# Side-chain changes in a nanobody against a Nostoc leucine rich repeat variant

A histidine on one of the target's helices sat where two phenylalanines and an aspartate from the binder converged. The target was a leucine rich repeat variant from Nostoc sp. CENA543, and the binder was a 117-residue nanobody. All structures and binding changes described here were predicted by computation, not observed in experiments.

Target sequence: MAKLIELAEGRSSQRAWVAIHPSLPTQILSRLAADIDSDVRLNVAINPHTPVDILVKLADDKNSKVRFHTAINPNTPSSLSQQLLSNLANDKDSMIRLHVAKFLETPVDVLVQLAQDEHSEVRRAANNNPNR

Starting nanobody: QVQLVESGGGLVQSGDSLRLSCTASGRISNFVFVGWYRQAPGKRRELVADINIYGRTKYADSVKGRFTISRDNTKDTVYLQMNSLKPEDTAVYYCNADDPTTFESYWGKGTQVTVSS

Structure prediction before any mutation:
């Protein structure tokens, strides 16, 4: 406990490292979900133990990688995940769209859209997705 | 830098089994997707099986029920158990892993699987 609190108040690399810890108290996770450093918030979104109310906040994060990881987190409600993936399929960053196309639980209608994407790698990933 | 090395390919007869291994020179445990792709002559590379960062698995319809993907994070290794092989499974099999922070993809050089009738 004392060590986790120390790391959560340390440098950004220390805060990012502790954000994925399986036993991190909810109060600390909530603070790290609002961290200035997007790598810290990213690791909160990745953590499989992050509670739903924190994930709902991360679903509105300004960073699209944070929103992507929120969408695929196992605790994220299915309707919110589908909403996030549908939105991220229109992201300006083709790497985000590529990862939406590669995610195996991406809804079929989103994959159909991505199969017509301007970038060939996104189209290929969408066409190779077994859910299409 | 992550380097992926596949092994376990070969020439087998229809109905046989093979087990492919993909070993990483770096830590593979946090990658968003770790999986197997294959490319047959004259065809596009296609997904065979994927295991995500949370341990959930997905399979192409053509291999469902015959192939099993698994991972051992203590060895930084991902396995593909291929049972009831068919000539249609003949391809070069590639290991792939995506970095969760940068989204960069790493690919192995591939291992040949040939299934004779």
């Amino acid at each position: 406990m004392a060590k986790l609190i120390e790391l959560a108040e340390g440098r950004s690399s220390q805060r990012a490292w502790v954000a994925i810890h399986p036993s991190l108290p909810t109060q600390i996770l909530s603070r790290l979900a609002a961290d200035i450093d997007s790598d810290v918030r990213l690791n909160v979104a990745i953590n499989p133990h992050t509670p739903v109310d924190i994930l709902v906040k991360l679903a509105d994060d300004k960073n699209s990688k944070v929103r992507f990881h929120t969408a695929i987190n196992p605790n994220t409600p299915s309707s919110l995940s589908q909403q996030l993936l549908s939105n991220l399929a229109n992201d300006k960053d083709s790497m985000i769209r590529l990862h939406v196309a590669k995610f195996l639980e991406t809804p079929v209608d989103v994959l159909v859209q991505l199969a017509q994407d301007e970038h060939s790698e996104v189209r290929r990933a969408a066409n190779n997705n077994p859910n299409r | 830098q992550v380097q992926l090395v596949e092994s376990g390919g070969g020439l087998v007869q229809s109905g046989d089994s093979l087990r492919l291994s993909c070993t990483a020179s770096g830590r593979i445990s946090n990658f968003v997707f770790v999986g197997w792709y294959r490319q047959a002559p004259g065809k596009r590379r296609e997904l065979v099986a994927d295991i995500n960062i949370y341990g959930r698995t997905k399979y192409a319809d053509s291999v469902k029920g015959r192939f099993t993907i698994s991972r051992d994070n203590t060895k930084d290794t991902v396995y593909l158990q291929m049972n009831s092989l068919k000539p249609e499974d003949t391809a070069v099999y590639y290991c792939n892993a995506d970095d969760p922070t940068t989204f960069e993809s790493y690919w192995g050089k591939g291992t040949q699987v040939t299934v004779s009738s």

Numbering runs sequentially along each chain, not by an antibody scheme. The histidine was target H99, met by binder F33, D98 and F103; the target also had an F103 of its own. Each variant was made from the best design so far, the incumbent, and compared with it.

## F33L

All told, the F33L variant was predicted to bind more weakly. Binder F33, in CDR1, had rested against target F68, H99, K102 and F103. With leucine, no reliable binding pose emerged, suggesting that this largely aromatic patch suited a flat ring better than a smaller aliphatic group.

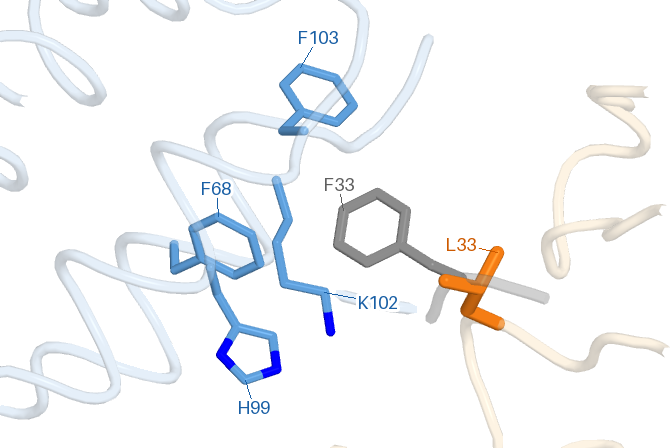
F33L beside target F68, H99, K102 and F103, with the old side chain gray, the new one orange and target residues blue. Here and below, any dashes link polar atoms that lie close in one sampled model; some don't hold up in repeat predictions, and the text doesn't count them.

## F103L

The F103L variant seemed, in the model, to bind less strongly than the incumbent. In CDR3, binder F103 had spanned target K65, F68, M95, I96 and H99. Leucine probably covered less of this helical surface, although the variant's pose was too uncertain to show it.

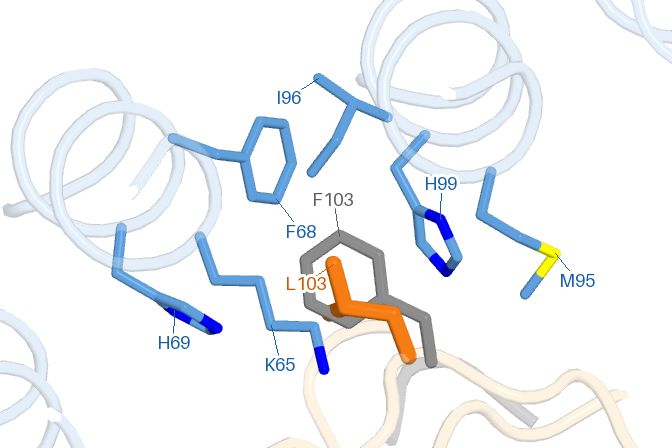
Binder F103L with target K65, F68, H69, M95, I96 and H99.

## F33I

The predicted effect of F33I on binding was strongly detrimental. The ring against target F68 and H99 was again gone, and the nanobody could not be placed with confidence. Hydrophobicity alone appeared insufficient here, and isoleucine's branching near the backbone may have fitted even less well than leucine.

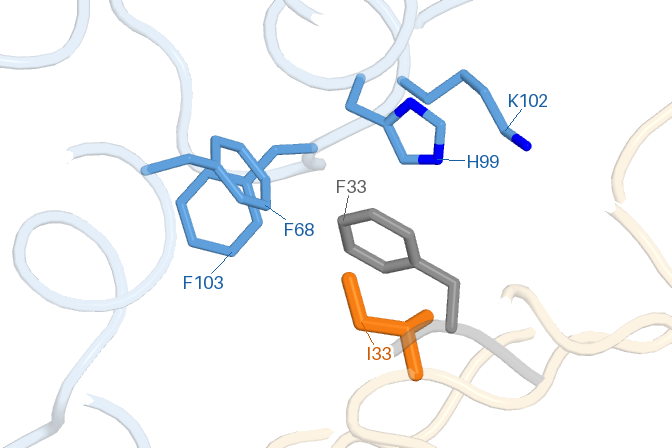
F33I among target F68, H99, K102 and F103.

## P100Y

All told, the P100Y variant was predicted to bind far more strongly. The CDR3 proline had offered a backbone hydrogen bond to target H69. Tyrosine kept that bond and added packing against target L42 and I46. Covering these hydrophobic helix residues with a broad ring plausibly outweighed the loss of binder L47's contact with target P130. This variant became the incumbent.

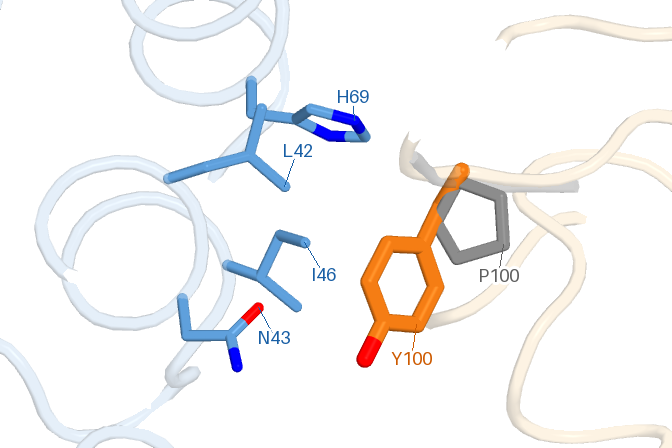
P100Y with target L42, N43, I46 and H69.

## D98Y/F103Y

The D98Y/F103Y variant seemed, by computation, to bind far less strongly than the incumbent. Binder D98 in CDR3 had made a hydrogen bond to target H99 and a salt bridge to target K102, while binder F103 lay against target F68, M95 and I96, among others. The variant had no dependable pose. Losing the charge, crowding the site or burying a hydroxyl could each have hurt, and the two changes were not separated.

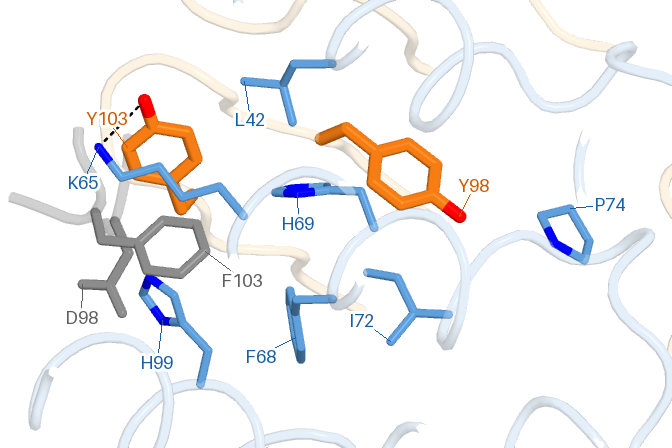
Binder D98Y/F103Y with target residues including K65, F68, H69 and H99.

## K58N

The computed effect of K58N on binding was strongly detrimental. Binder K58, in CDR2, had lain along target L104 and P130 and hydrogen-bonded to the backbone of target K102. Asparagine retained the packing but lost the bond, probably because it was too short. Elsewhere, binder Y100 lost contact with target L42.

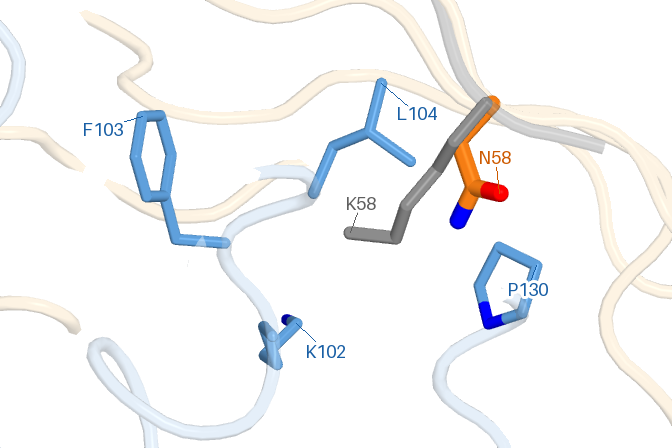
K58N beside target K102, F103, L104 and P130.

## T57A/Y100I

Overall, the T57A/Y100I variant was predicted to bind more weakly. Binder position 57 in CDR2 only grazed target L104 with either residue. Isoleucine at 100 kept the backbone bond and touched target I46 and H69, but no longer reached L42. That shorter reach was the likelier cause, though T57A could not be excluded.

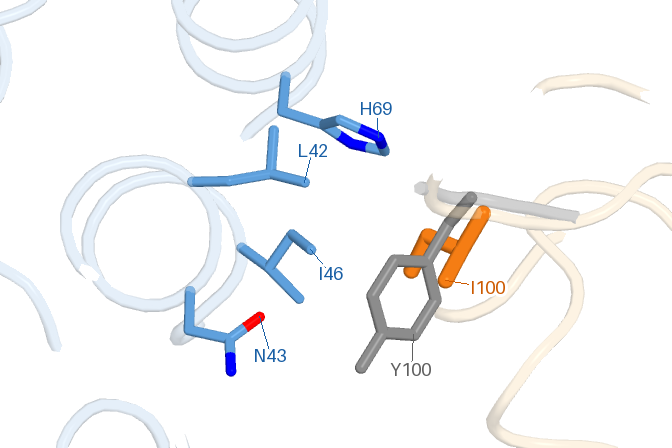
Y100I with target L42, N43, I46 and H69.

## Y59R/T101S

The Y59R/T101S variant seemed, in the model, to bind more strongly than the incumbent. Binder position 59 in CDR2 merely brushed target P130 before and after. In CDR3, serine preserved threonine's backbone hydrogen bond to target K65. These unchanged contacts did not explain the gain, and neither change could be credited alone. Both were carried forward alongside P100Y.

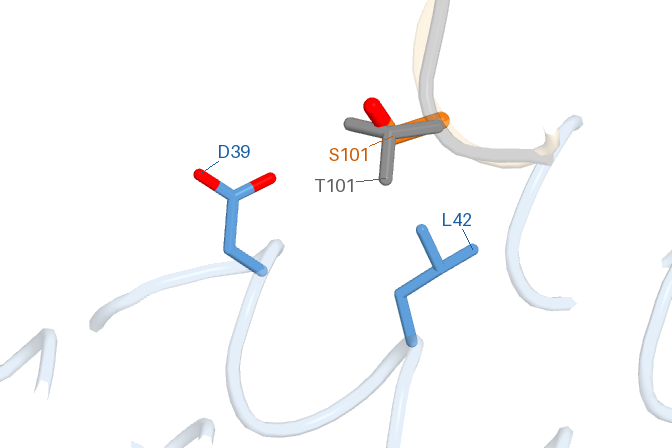
T101S with target D39 and L42.

## V32P/Y100D

The predicted effect of V32P/Y100D was severely detrimental. Binder V32 in CDR1 had leaned on target H69, and Y100 had covered target L42 and I46; no trustworthy pose remained afterward. Aspartate would put a charge against that hydrophobic pair, while proline could distort CDR1. Either might have caused the loss.

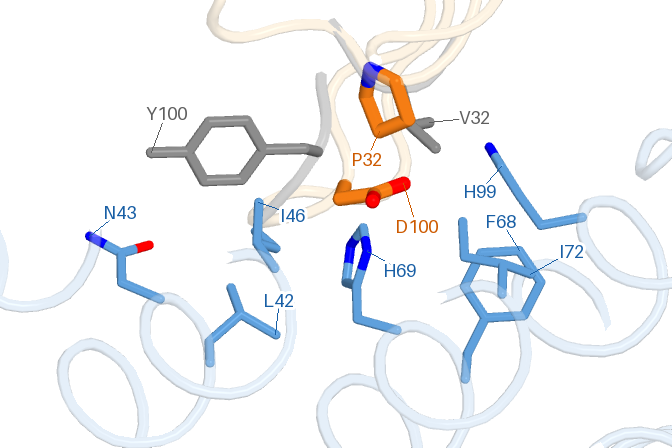
V32P/Y100D laid onto the earlier design's pose, with target residues including L42, I46, F68 and H69.

## I53R/Y100L

All told, the I53R/Y100L variant was expected to bind far more weakly. Binder I53 in CDR2 had made only marginal contact with target I46, which Y100 covered along with L42. The new pose was uncertain. Leucine may have been a poor substitute for the ring, as isoleucine appeared to be, but a bulky, charged arginine near the same patch was also suspect.

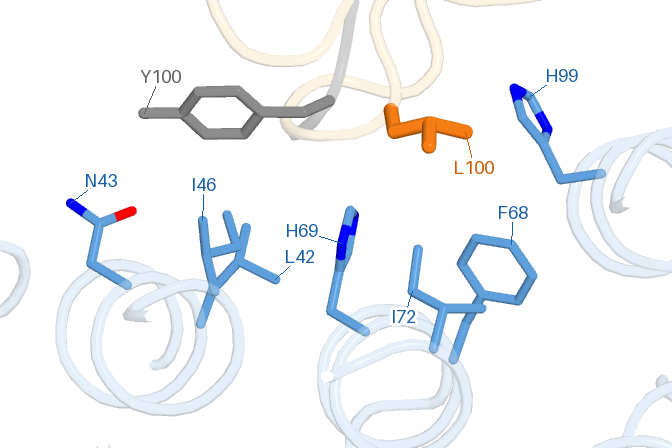
Y100L with target residues including L42, N43, I46 and H69.

## N52D/D99H

The N52D/D99H variant seemed, by computation, to bind more strongly than the incumbent. In CDR2, N52 had skimmed target F103, and D52 skimmed both F103 and L104. Binder position 99 in CDR3 had no consistent target contact with either residue.

The clearer differences lay elsewhere. Binder R56 gave up its salt bridge to target E105, gaining a hydrogen bond to the backbone of target I72 and packing against target F103. Binder F33 also regained contact with target F68. The benefit may therefore have been indirect, perhaps through the new aspartate repositioning R56, though neither change was isolated. Both entered the incumbent.

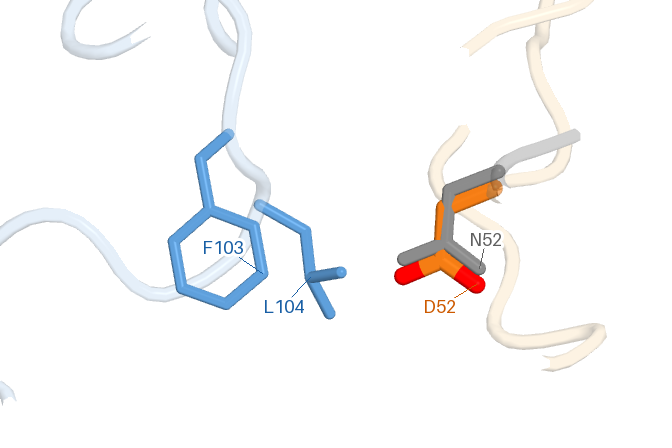
N52D beside target F103 and L104.

## R56F

The modelled effect of R56F on binding was strongly detrimental. The CDR2 arginine had bonded to the backbone of target I72 while lying against target F103 and L104. Phenylalanine lost all of this and only grazed target P74. The position apparently needed a long, flexible chain ending in a hydrogen-bond donor.

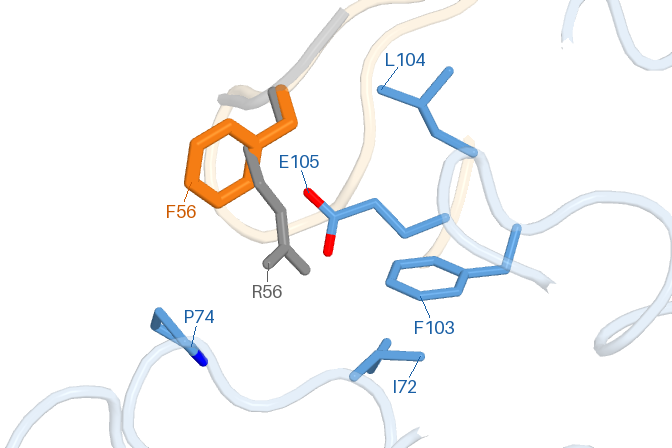
R56F with target I72, P74, F103, L104 and E105.

## Y54L/K58I

Overall, the Y54L/K58I variant was predicted to bind far more weakly. Binder Y54 in CDR2 had nestled among target I46, P48, I72, N73 and P74, hydrogen-bonding to the I46 backbone. Leucine touched only the two prolines. Isoleucine at 58 still met target L104 and P130 but, like asparagine, lost the bond to target K102. Both changes removed a bond to the target's backbone, so both plausibly contributed.

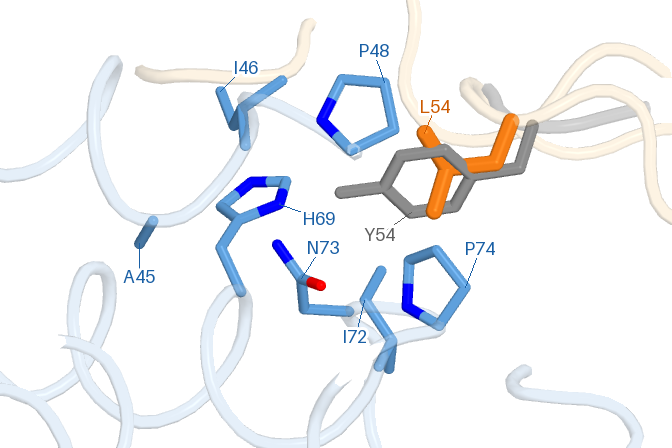
Y54L with target residues including I46, P48, I72, N73 and P74.

## Y54R/S101N

The Y54R/S101N variant seemed, in the model, to bind far less strongly than the incumbent. Binder Y54 had bonded to target I46, and S101 to target K65, but the variant yielded no reliable pose to compare. Arginine could donate hydrogen bonds yet probably matched the proline-lined surface less well than a ring. Asparagine at 101 may have added to the loss.

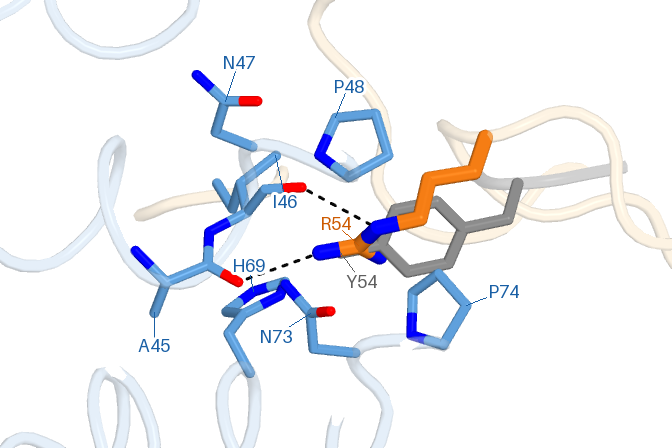
Y54R with target residues including I46, N47, P48, N73 and P74.

## Y54E/S101Y

The predicted effect of Y54E/S101Y was severely detrimental. Again the nanobody could not be positioned with confidence. Glutamate lacked both the ring that had met target P48 and P74 and the hydroxyl suited to bonding with the I46 backbone. Tyrosine at 101 might also have crowded CDR3 near target K65, so the cause remained unresolved.

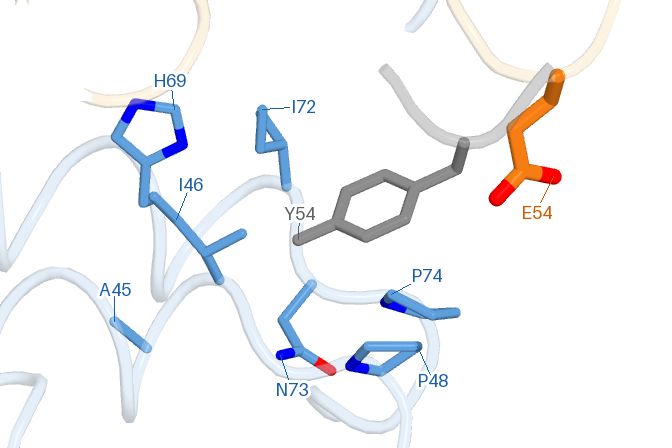
Y54E with target residues including I46, P48, I72, N73 and P74.

## The final design

The best design carried N52D/Y59R/D99H/P100Y/T101S. It was predicted to bind far more strongly than the starting nanobody, with a confidently modelled interface.

Final sequence: QVQLVESGGGLVQSGDSLRLSCTASGRISNFVFVGWYRQAPGKRRELVADIDIYGRTKRADSVKGRFTISRDNTKDTVYLQMNSLKPEDTAVYYCNADHYSTFESYWGKGTQVTVSS

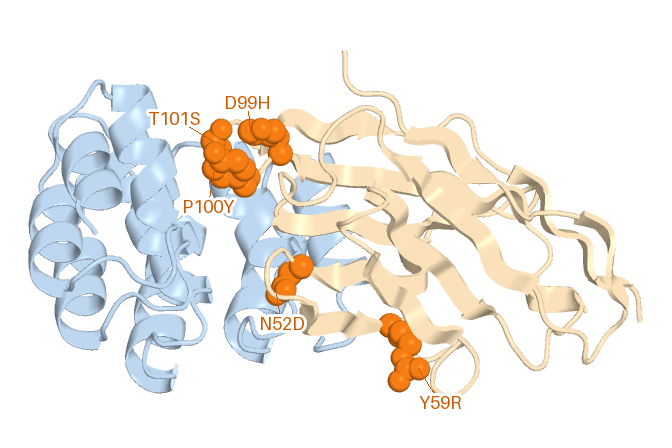
The whole final complex, with the target pale blue, the binder pale orange and side chains that differ from the start as orange spheres.

## What this target wanted from a binder

The predictions favored aromatic side chains on the target's hydrophobic patches. Binder F33 and F103 shared the surface around target F68 and H99, Y100 covered target L42 and I46, and Y54 lay against target P48 and P74. Single changes supported this preference at 33, 100 and 103, whereas the evidence at 54 came only from paired changes.

They also favored long hydrogen-bond donors at binder 56 and 58, where arginine and lysine reached the target's backbone while packing along its side chains. More tentatively, they favored aspartate at 98, facing target H99 and K102, and a small residue at 101. Changes at binder 52, 59 and 99 belonged to favorable pairs but made little or no direct contact.

The predictions argued against replacing the interface rings with aliphatic or charged side chains, shortening K58, or trading R56 for a nonpolar ring. Hydrophobicity alone did not appear to substitute for shape, reach and hydrogen bonds to the target's backbone.